Student: The target is a pentatricopeptide repeat-containing protein from Pentapetalae, possibly just one domain of it: MVDLLSRSGRLKTAYELLKLMPVEPHARAWGALLGACKLHCNIEIGELVASKLLEIEPQNAGNYVLLSNIYAAAERWLDISLVRNKMKERGVKKIPGRSWISSEG

The starting design is a 77-residue minibinder: SSSSSSSIIKEILAKVITKLASEVGEDVKTKPKLKEEYEKLKKKIEKLLKDSPNVSLEELYDLGIELVELLAKALQQ

In silico complex, binder last:
Amino acid sequence: MVDLLSRSGRLKTAYELLKLMPVEPHARAWGALLGACKLHCNIEIGELVASKLLEIEPQNAGNYVLLSNIYAAAERWLDISLVRNKMKERGVKKIPGRSWISSEG
Amino acid sequence: SSSSSSSIIKEILAKVITKLASEVGEDVKTKPKLKEEYEKLKKKIEKLLKDSPNVSLEELYDLGIELVELLAKALQQ
């Protein structure tokens, strides 16, 4: 319990720090923070971090998958649907989805 | 000190970096390899904040990024 609250506070402090910075030079740090949020099931900070990563790398399918996984762990199924719709709206393709283009070649 | 937005941003960054460093210190105290890495980073932070009131925003950004990455490592263990 105490460890969990302490972890959540540290994740929040890290988010606040990164938010004060230009986003593009530190996309790697945002990614590291997102991974920690997923590992410790911190949905609140994880959503905020994922939103920044989607702005920084809007075509990186991995970030959408990570956000969907965070929502799945929280059983927030409607939010998963919204993430998938945003991927479609932005034309983001899953890594295996390139086979459609190749097969028509 | 109240007339420059860059000086104000540096002050806020330094305060948040100091806060996060204290919090990361708690996370690494039982993890010897990470504690060694932390102590090097802490000395670097202290030197930059003491040696020059003219530390650049870029230097503060680099310190902050290193600190967040160390936190992520500590929380994975």

Where do they meet?

Tutor: The binder's first helix lies along target R10, T13, A14, L17 and L20. Its third helix runs from the target loop around M21 and P22, past A29 and A32, to L39 and H40. All structures and outcomes here are a model's predictions, plausible but untested by experiment.

Student: The first step makes the replacements E23→S, L60→E and E69→A. Binder E23 touches target R10 and hydrogen-bonds to T13, while L60 grazes target M21 and E69 grazes R28 and A29. What happens?

Tutor: A large predicted loss, with no reliable placement of the binder. Serine may be too short to do E23's job, but the three effects can't be separated.

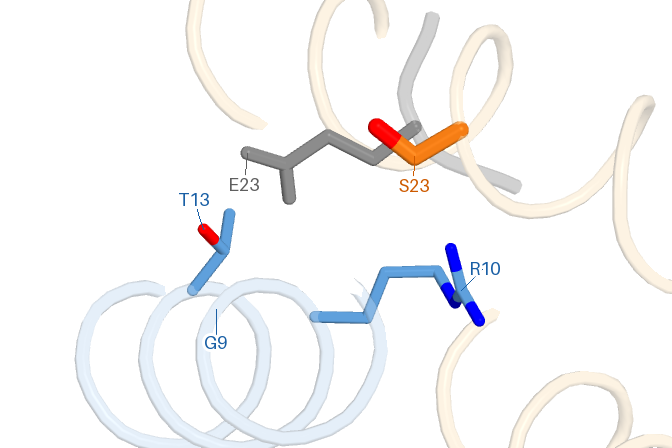
E23→S near target R10 and T13, with the old side chain gray, the new one orange and target residues blue. Here and below, any dashes link polar atoms that lie close in one sampled model; the discussion ignores those that don't recur across predictions.

Student: Back on the starting design, what about I65→H and L75→Q? I65 meets target H26 and A29. L75 rests against target R7 and L11, with a backbone hydrogen bond to H40.

Tutor: The prediction is a loss. H65 meets target M21 and A29. Q75 adds a hydrogen bond to target H40 but leaves R7 and L11, and the bond may not repay that lost packing.

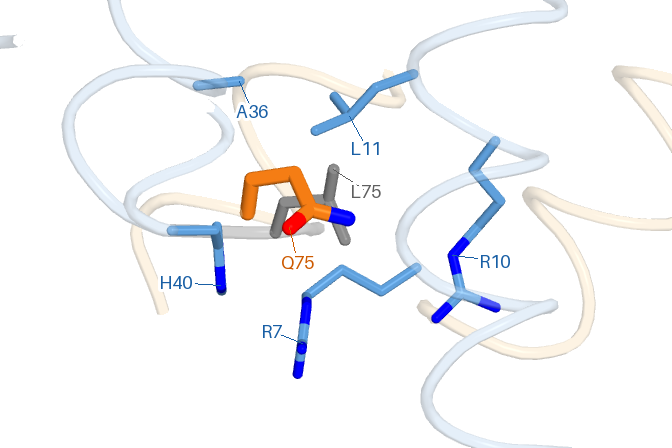
L75→Q amid target R7, L11, A36 and H40.

Student: Next come I12→F and Y61→F. I12 touches target L20, and Y61 lies against target M21 and P22.

Tutor: This pair brings a predicted loss. Both phenylalanines keep the same partners, so the contacts don't explain it.

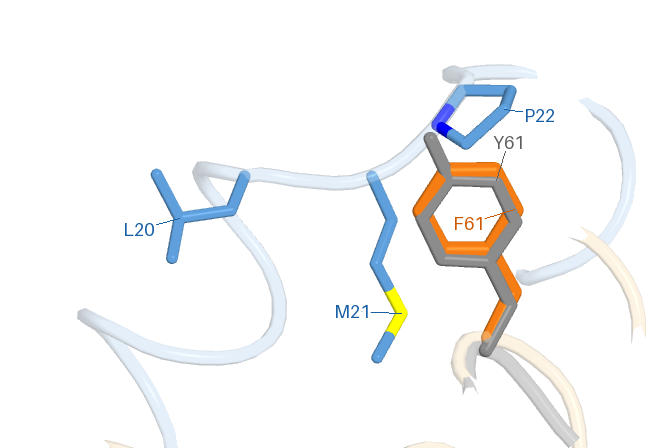
Y61→F beside target M21 and P22.

Student: And Y61→N alone, replacing that ring against target M21 and P22?

Tutor: A predicted gain, and this becomes the working design. N61 keeps target M21 and hydrogen-bonds to the backbone of V23. Binder L57 now reaches target P22, and I65 reaches M21 and P25. Loops often leave backbone groups unpaired, so a polar side chain probably suits this spot.

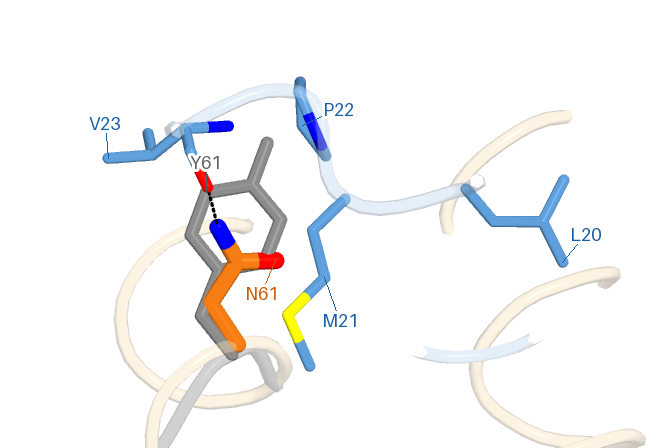
Y61→N by target M21, P22 and V23.

Student: How do K19→T, A72→L and Q76→L fare? The old residues touch target T13, A32 and L39, respectively.

Tutor: They give a predicted loss. L72 spreads over target A32, L33 and A36, but T19 and L76 make only glancing contact. The binder shifts, and its V16 and I17 lose target L17. Bulk at 72 may be levering it out of place.

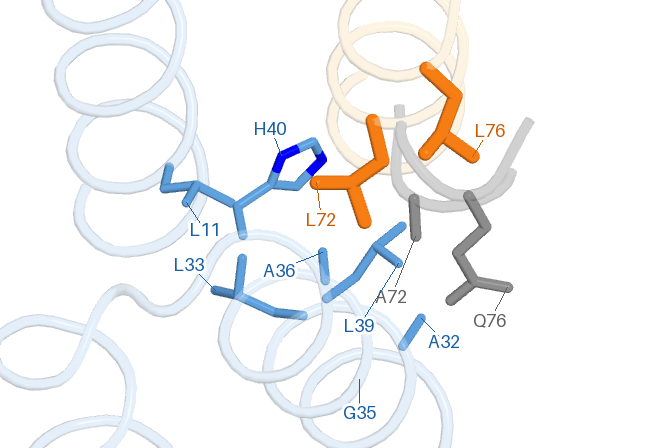
A72→L and Q76→L near target A32, L33, A36 and L39.

Student: Take I9→L with N61→F. I9 skims target P22, and N61 touches M21 and bonds to the V23 backbone.

Tutor: The model predicts a loss. L9 only brushes target L20. F61 covers target M21 and P22 but cannot hydrogen-bond through its side chain, a likely cost.

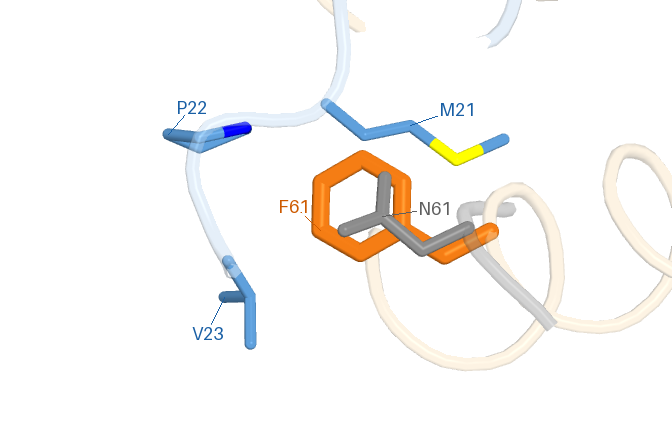
N61→F next to target M21, P22 and V23.

Student: What if that same asparagine, bonded to target V23, is replaced through N61→R?

Tutor: The prediction is essentially unchanged, so N61 stays. R61 lies against target M21 and V23 without the bond. Its long side chain may make up the difference through packing.

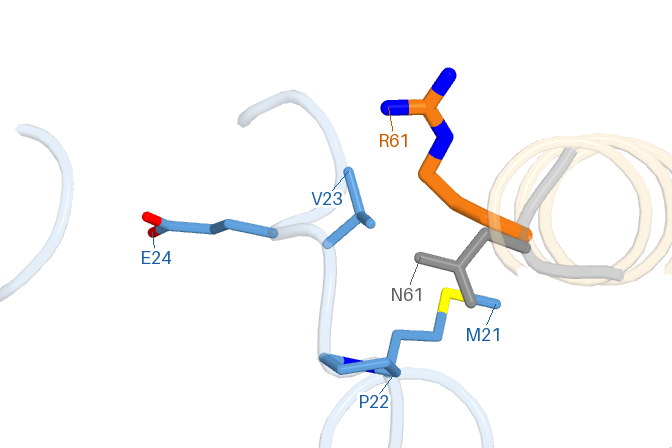
N61→R along target M21 to E24.

Student: Now I65→Q and E69→L. I65 contacts target M21, P25 and A29, and E69 forms a salt bridge with target R28.

Tutor: Together they yield a predicted gain, and both join the working design. Q65 keeps all those partners and adds a hydrogen bond to the target H26 backbone. L69 rests against target R28, whose carbon chain offers a nonpolar surface. The new bond plausibly helps, though neither replacement is isolated.

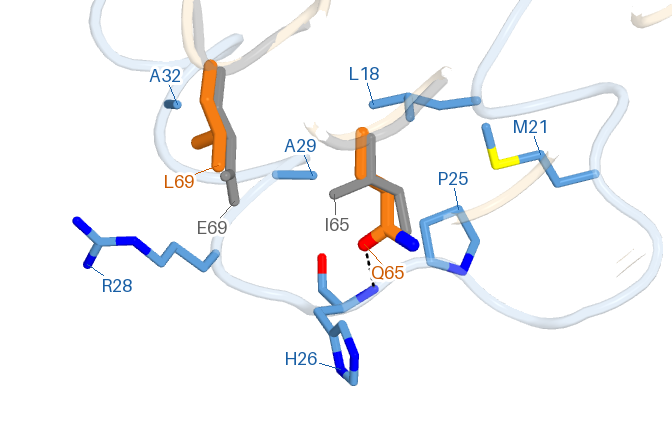
I65→Q and E69→L near target P25, H26, R28 and A29.

Student: What of L13→A, E23→M and A72→N? L13 touches target L20 and M21, E23 hydrogen-bonds to target R10 and T13, and A72 sits against target A32.

Tutor: The predicted loss is large. M23 contacts target R10, T13 and A14 without those bonds, A13 slips toward P22, and N72 just grazes A36. The binder shifts again, perhaps because anchors on both helices are disturbed.

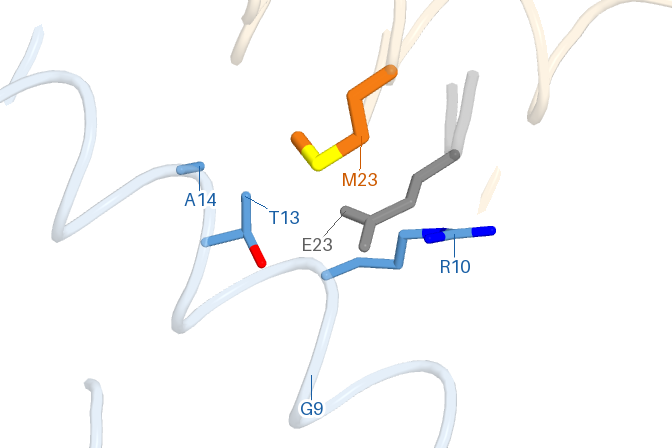
E23→M beside target R10, T13 and A14.

Student: Then N61→F with Q65→A? The old residues bond to the target backbone at V23 and H26.

Tutor: That comes out as a predicted loss. F61 touches target M21, P22 and H26, and A65 only H26. Both bonds disappear and binder I9 and L57 lose target P22, which probably loosens the hold on the loop.

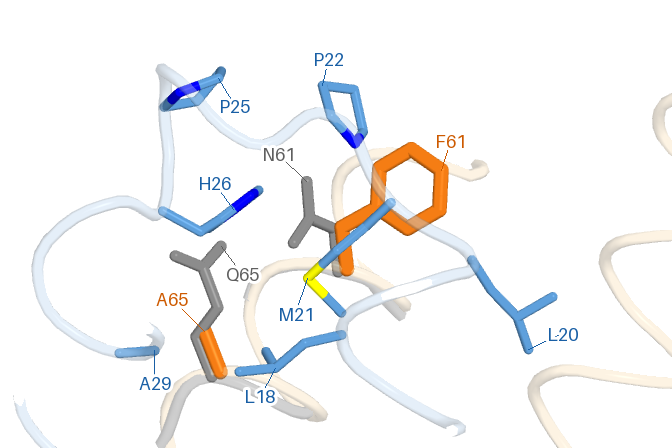
Q65→A and N61→F around target M21, P22, P25 and H26.

Student: Suppose Q65→A comes with L13→I and G64→A instead. Q65 has its bond to target H26, L13 touches target L20 and M21, and G64 is in faint contact with target L17 and M21.

Tutor: No real change is predicted, and the working design stands. I13 keeps target M21, A64 meets L17, and A65 touches H26. Binder N61 moves its bond to the target E24 backbone, and binder D62 bonds to H26. These contacts may compensate, so Q65 seems dispensable in some settings.

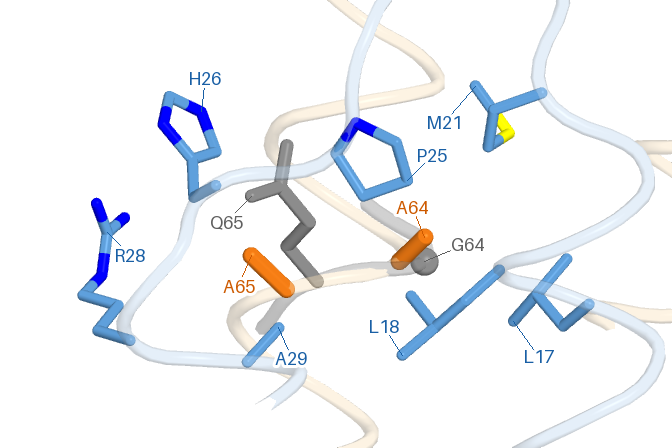
Q65→A and G64→A near target L17, M21 and H26.

Student: Next are K19→A, L20→I and L75→M. Binder K19 and L20 both touch target T13, with the leucine also on A14. L75 meets target R7, L11 and H40.

Tutor: Here the model gives a large loss. M75 keeps leucine's contacts, but A19 has no lasting partner, and I20 trades target A14 for L17. Binder E23 also loses its bonds to target R10 and T13, so the trouble probably lies in the first helix.

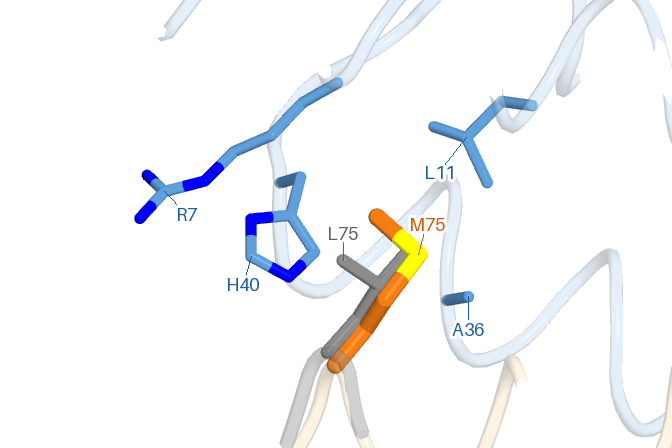
L75→M among target R7, L11 and H40.

Student: How about L13→I, L57→W and V68→W? L13 contacts target L20 and M21, L57 contacts P22, and V68 nestles against A14 and L18.

Tutor: A large predicted loss, leaving no trustworthy arrangement of the complex. I13 is tolerated in an earlier step, so suspicion falls on the tryptophans. Position 68 may lack room for a double ring.

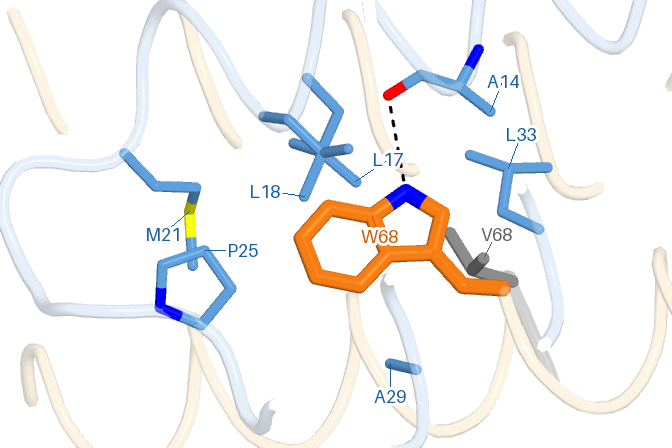
V68→W near target A14, L17 and L18.

Student: And I9→V with D27→F? I9 touches target P22, and D27 makes a salt bridge with target R10.

Tutor: The pair produces a large predicted loss. V9 still reaches target P22 and F27 still lies against R10, but the charge pairing is gone. That is the likeliest cause, although V9 may contribute.

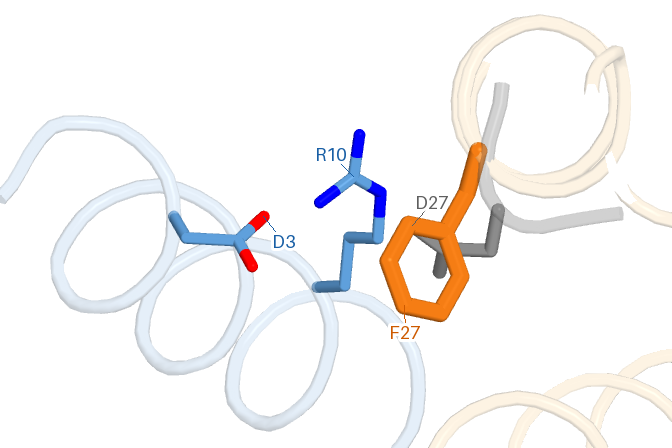
D27→F facing target D3 and R10.

Student: Consider I12→R, L13→I and N61→R. I12 and L13 share target L20, L13 also meets M21, and N61 touches M21 and bonds to the V23 backbone.

Tutor: This is a predicted gain, and all three enter the working design. R12 and I13 keep the old partners. R61 stretches along target M21, V23, E24 and P25, hydrogen-bonding to the E24 backbone. That wider reach may help, but N61→R alone is neutral in the earlier design, so the credit belongs to the combination.

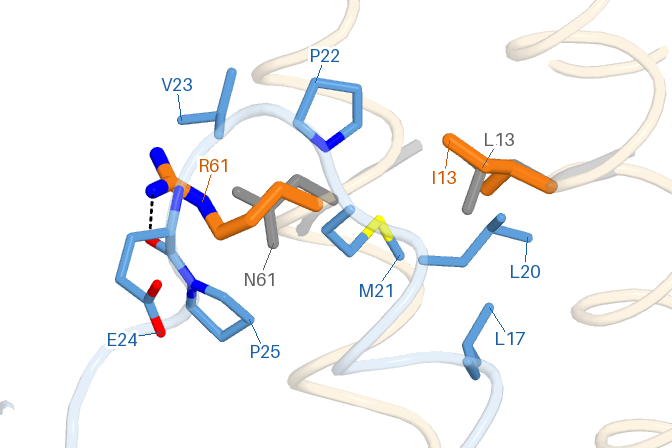
N61→R and L13→I along target L20 to P25.

Student: What follows from R61→F, G64→A and Q76→A? R61 has that spread along the loop, G64 skims target L17, L18 and M21, and Q76 touches target L39.

Tutor: A large loss is predicted, and the binder has no dependable position. Every step with F61 fares poorly, perhaps for want of a polar group facing the loop, though it always has company. Trimming Q76 could add to the cost.

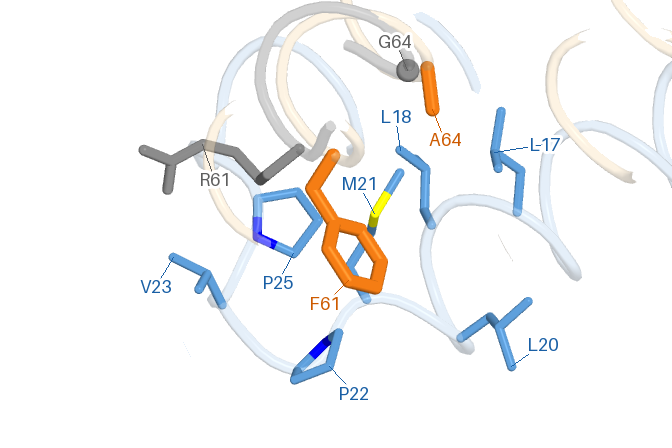
R61→F and G64→A near target L17, M21 and V23, with the variant laid onto the earlier design's pose.

Student: And I13→L with Q65→N? I13 meets target L20 and M21. Q65 contacts target P25, H26 and A29, bonding to the H26 backbone.

Tutor: They amount to a predicted loss. L13 keeps the same partners, but N65 touches only target A29, and binder R61 loses its bond to target E24. Asparagine, one carbon shorter, probably can't reach the H26 backbone, and no new bond compensates.

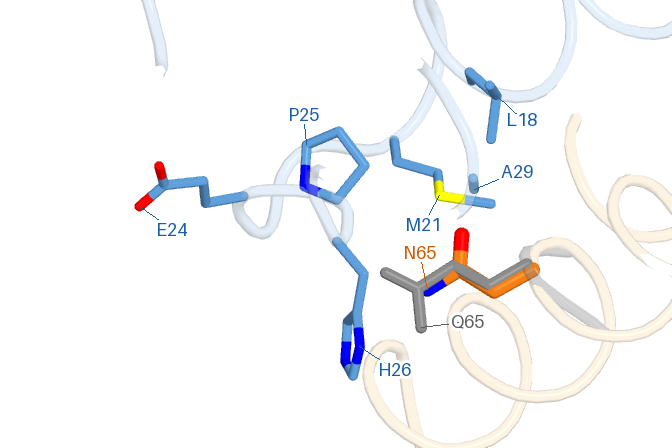
Q65→N near target P25, H26 and A29.

Student: Which design is best overall?

Tutor: The working design, carrying I12→R, L13→I, Y61→R, I65→Q and E69→L. It shows a large predicted gain over the start, with a confidently modelled interface.

Its sequence is: SSSSSSSIIKERIAKVITKLASEVGEDVKTKPKLKEEYEKLKKKIEKLLKDSPNVSLEELRDLGQELVLLLAKALQQ

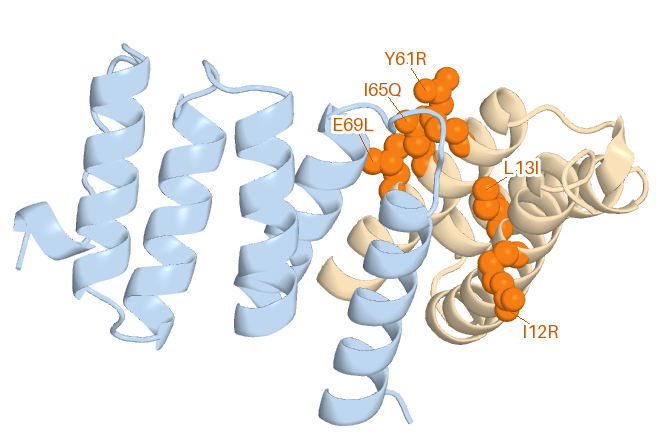
The whole final complex, with the target pale blue, the binder pale orange and side chains that differ from the start as orange spheres.

Student: So what does this target want from a binder?

Tutor: The predictions favor a nonpolar middle with polar anchors on either side, though most evidence comes from grouped replacements. In the middle, binder I13, V16, I17, L20 and V68 cover the target helix from T13 to M21. Farther along the third helix, a small A72 fits against target A32, and nonpolar L75 meets R7, L11 and H40.

On one side, the model favors acidic residues at binder 23 and 27, facing target R10, especially the D27 salt bridge. On the other, it favors side chains that can bond to the target's loop backbone: asparagine or arginine at 61, and glutamine at 65, accompanied by leucine at 69 against target R28.

The predictions discourage phenylalanine at 61, tryptophans at 57 and 68, larger residues at 72, and removing the acids near target R10.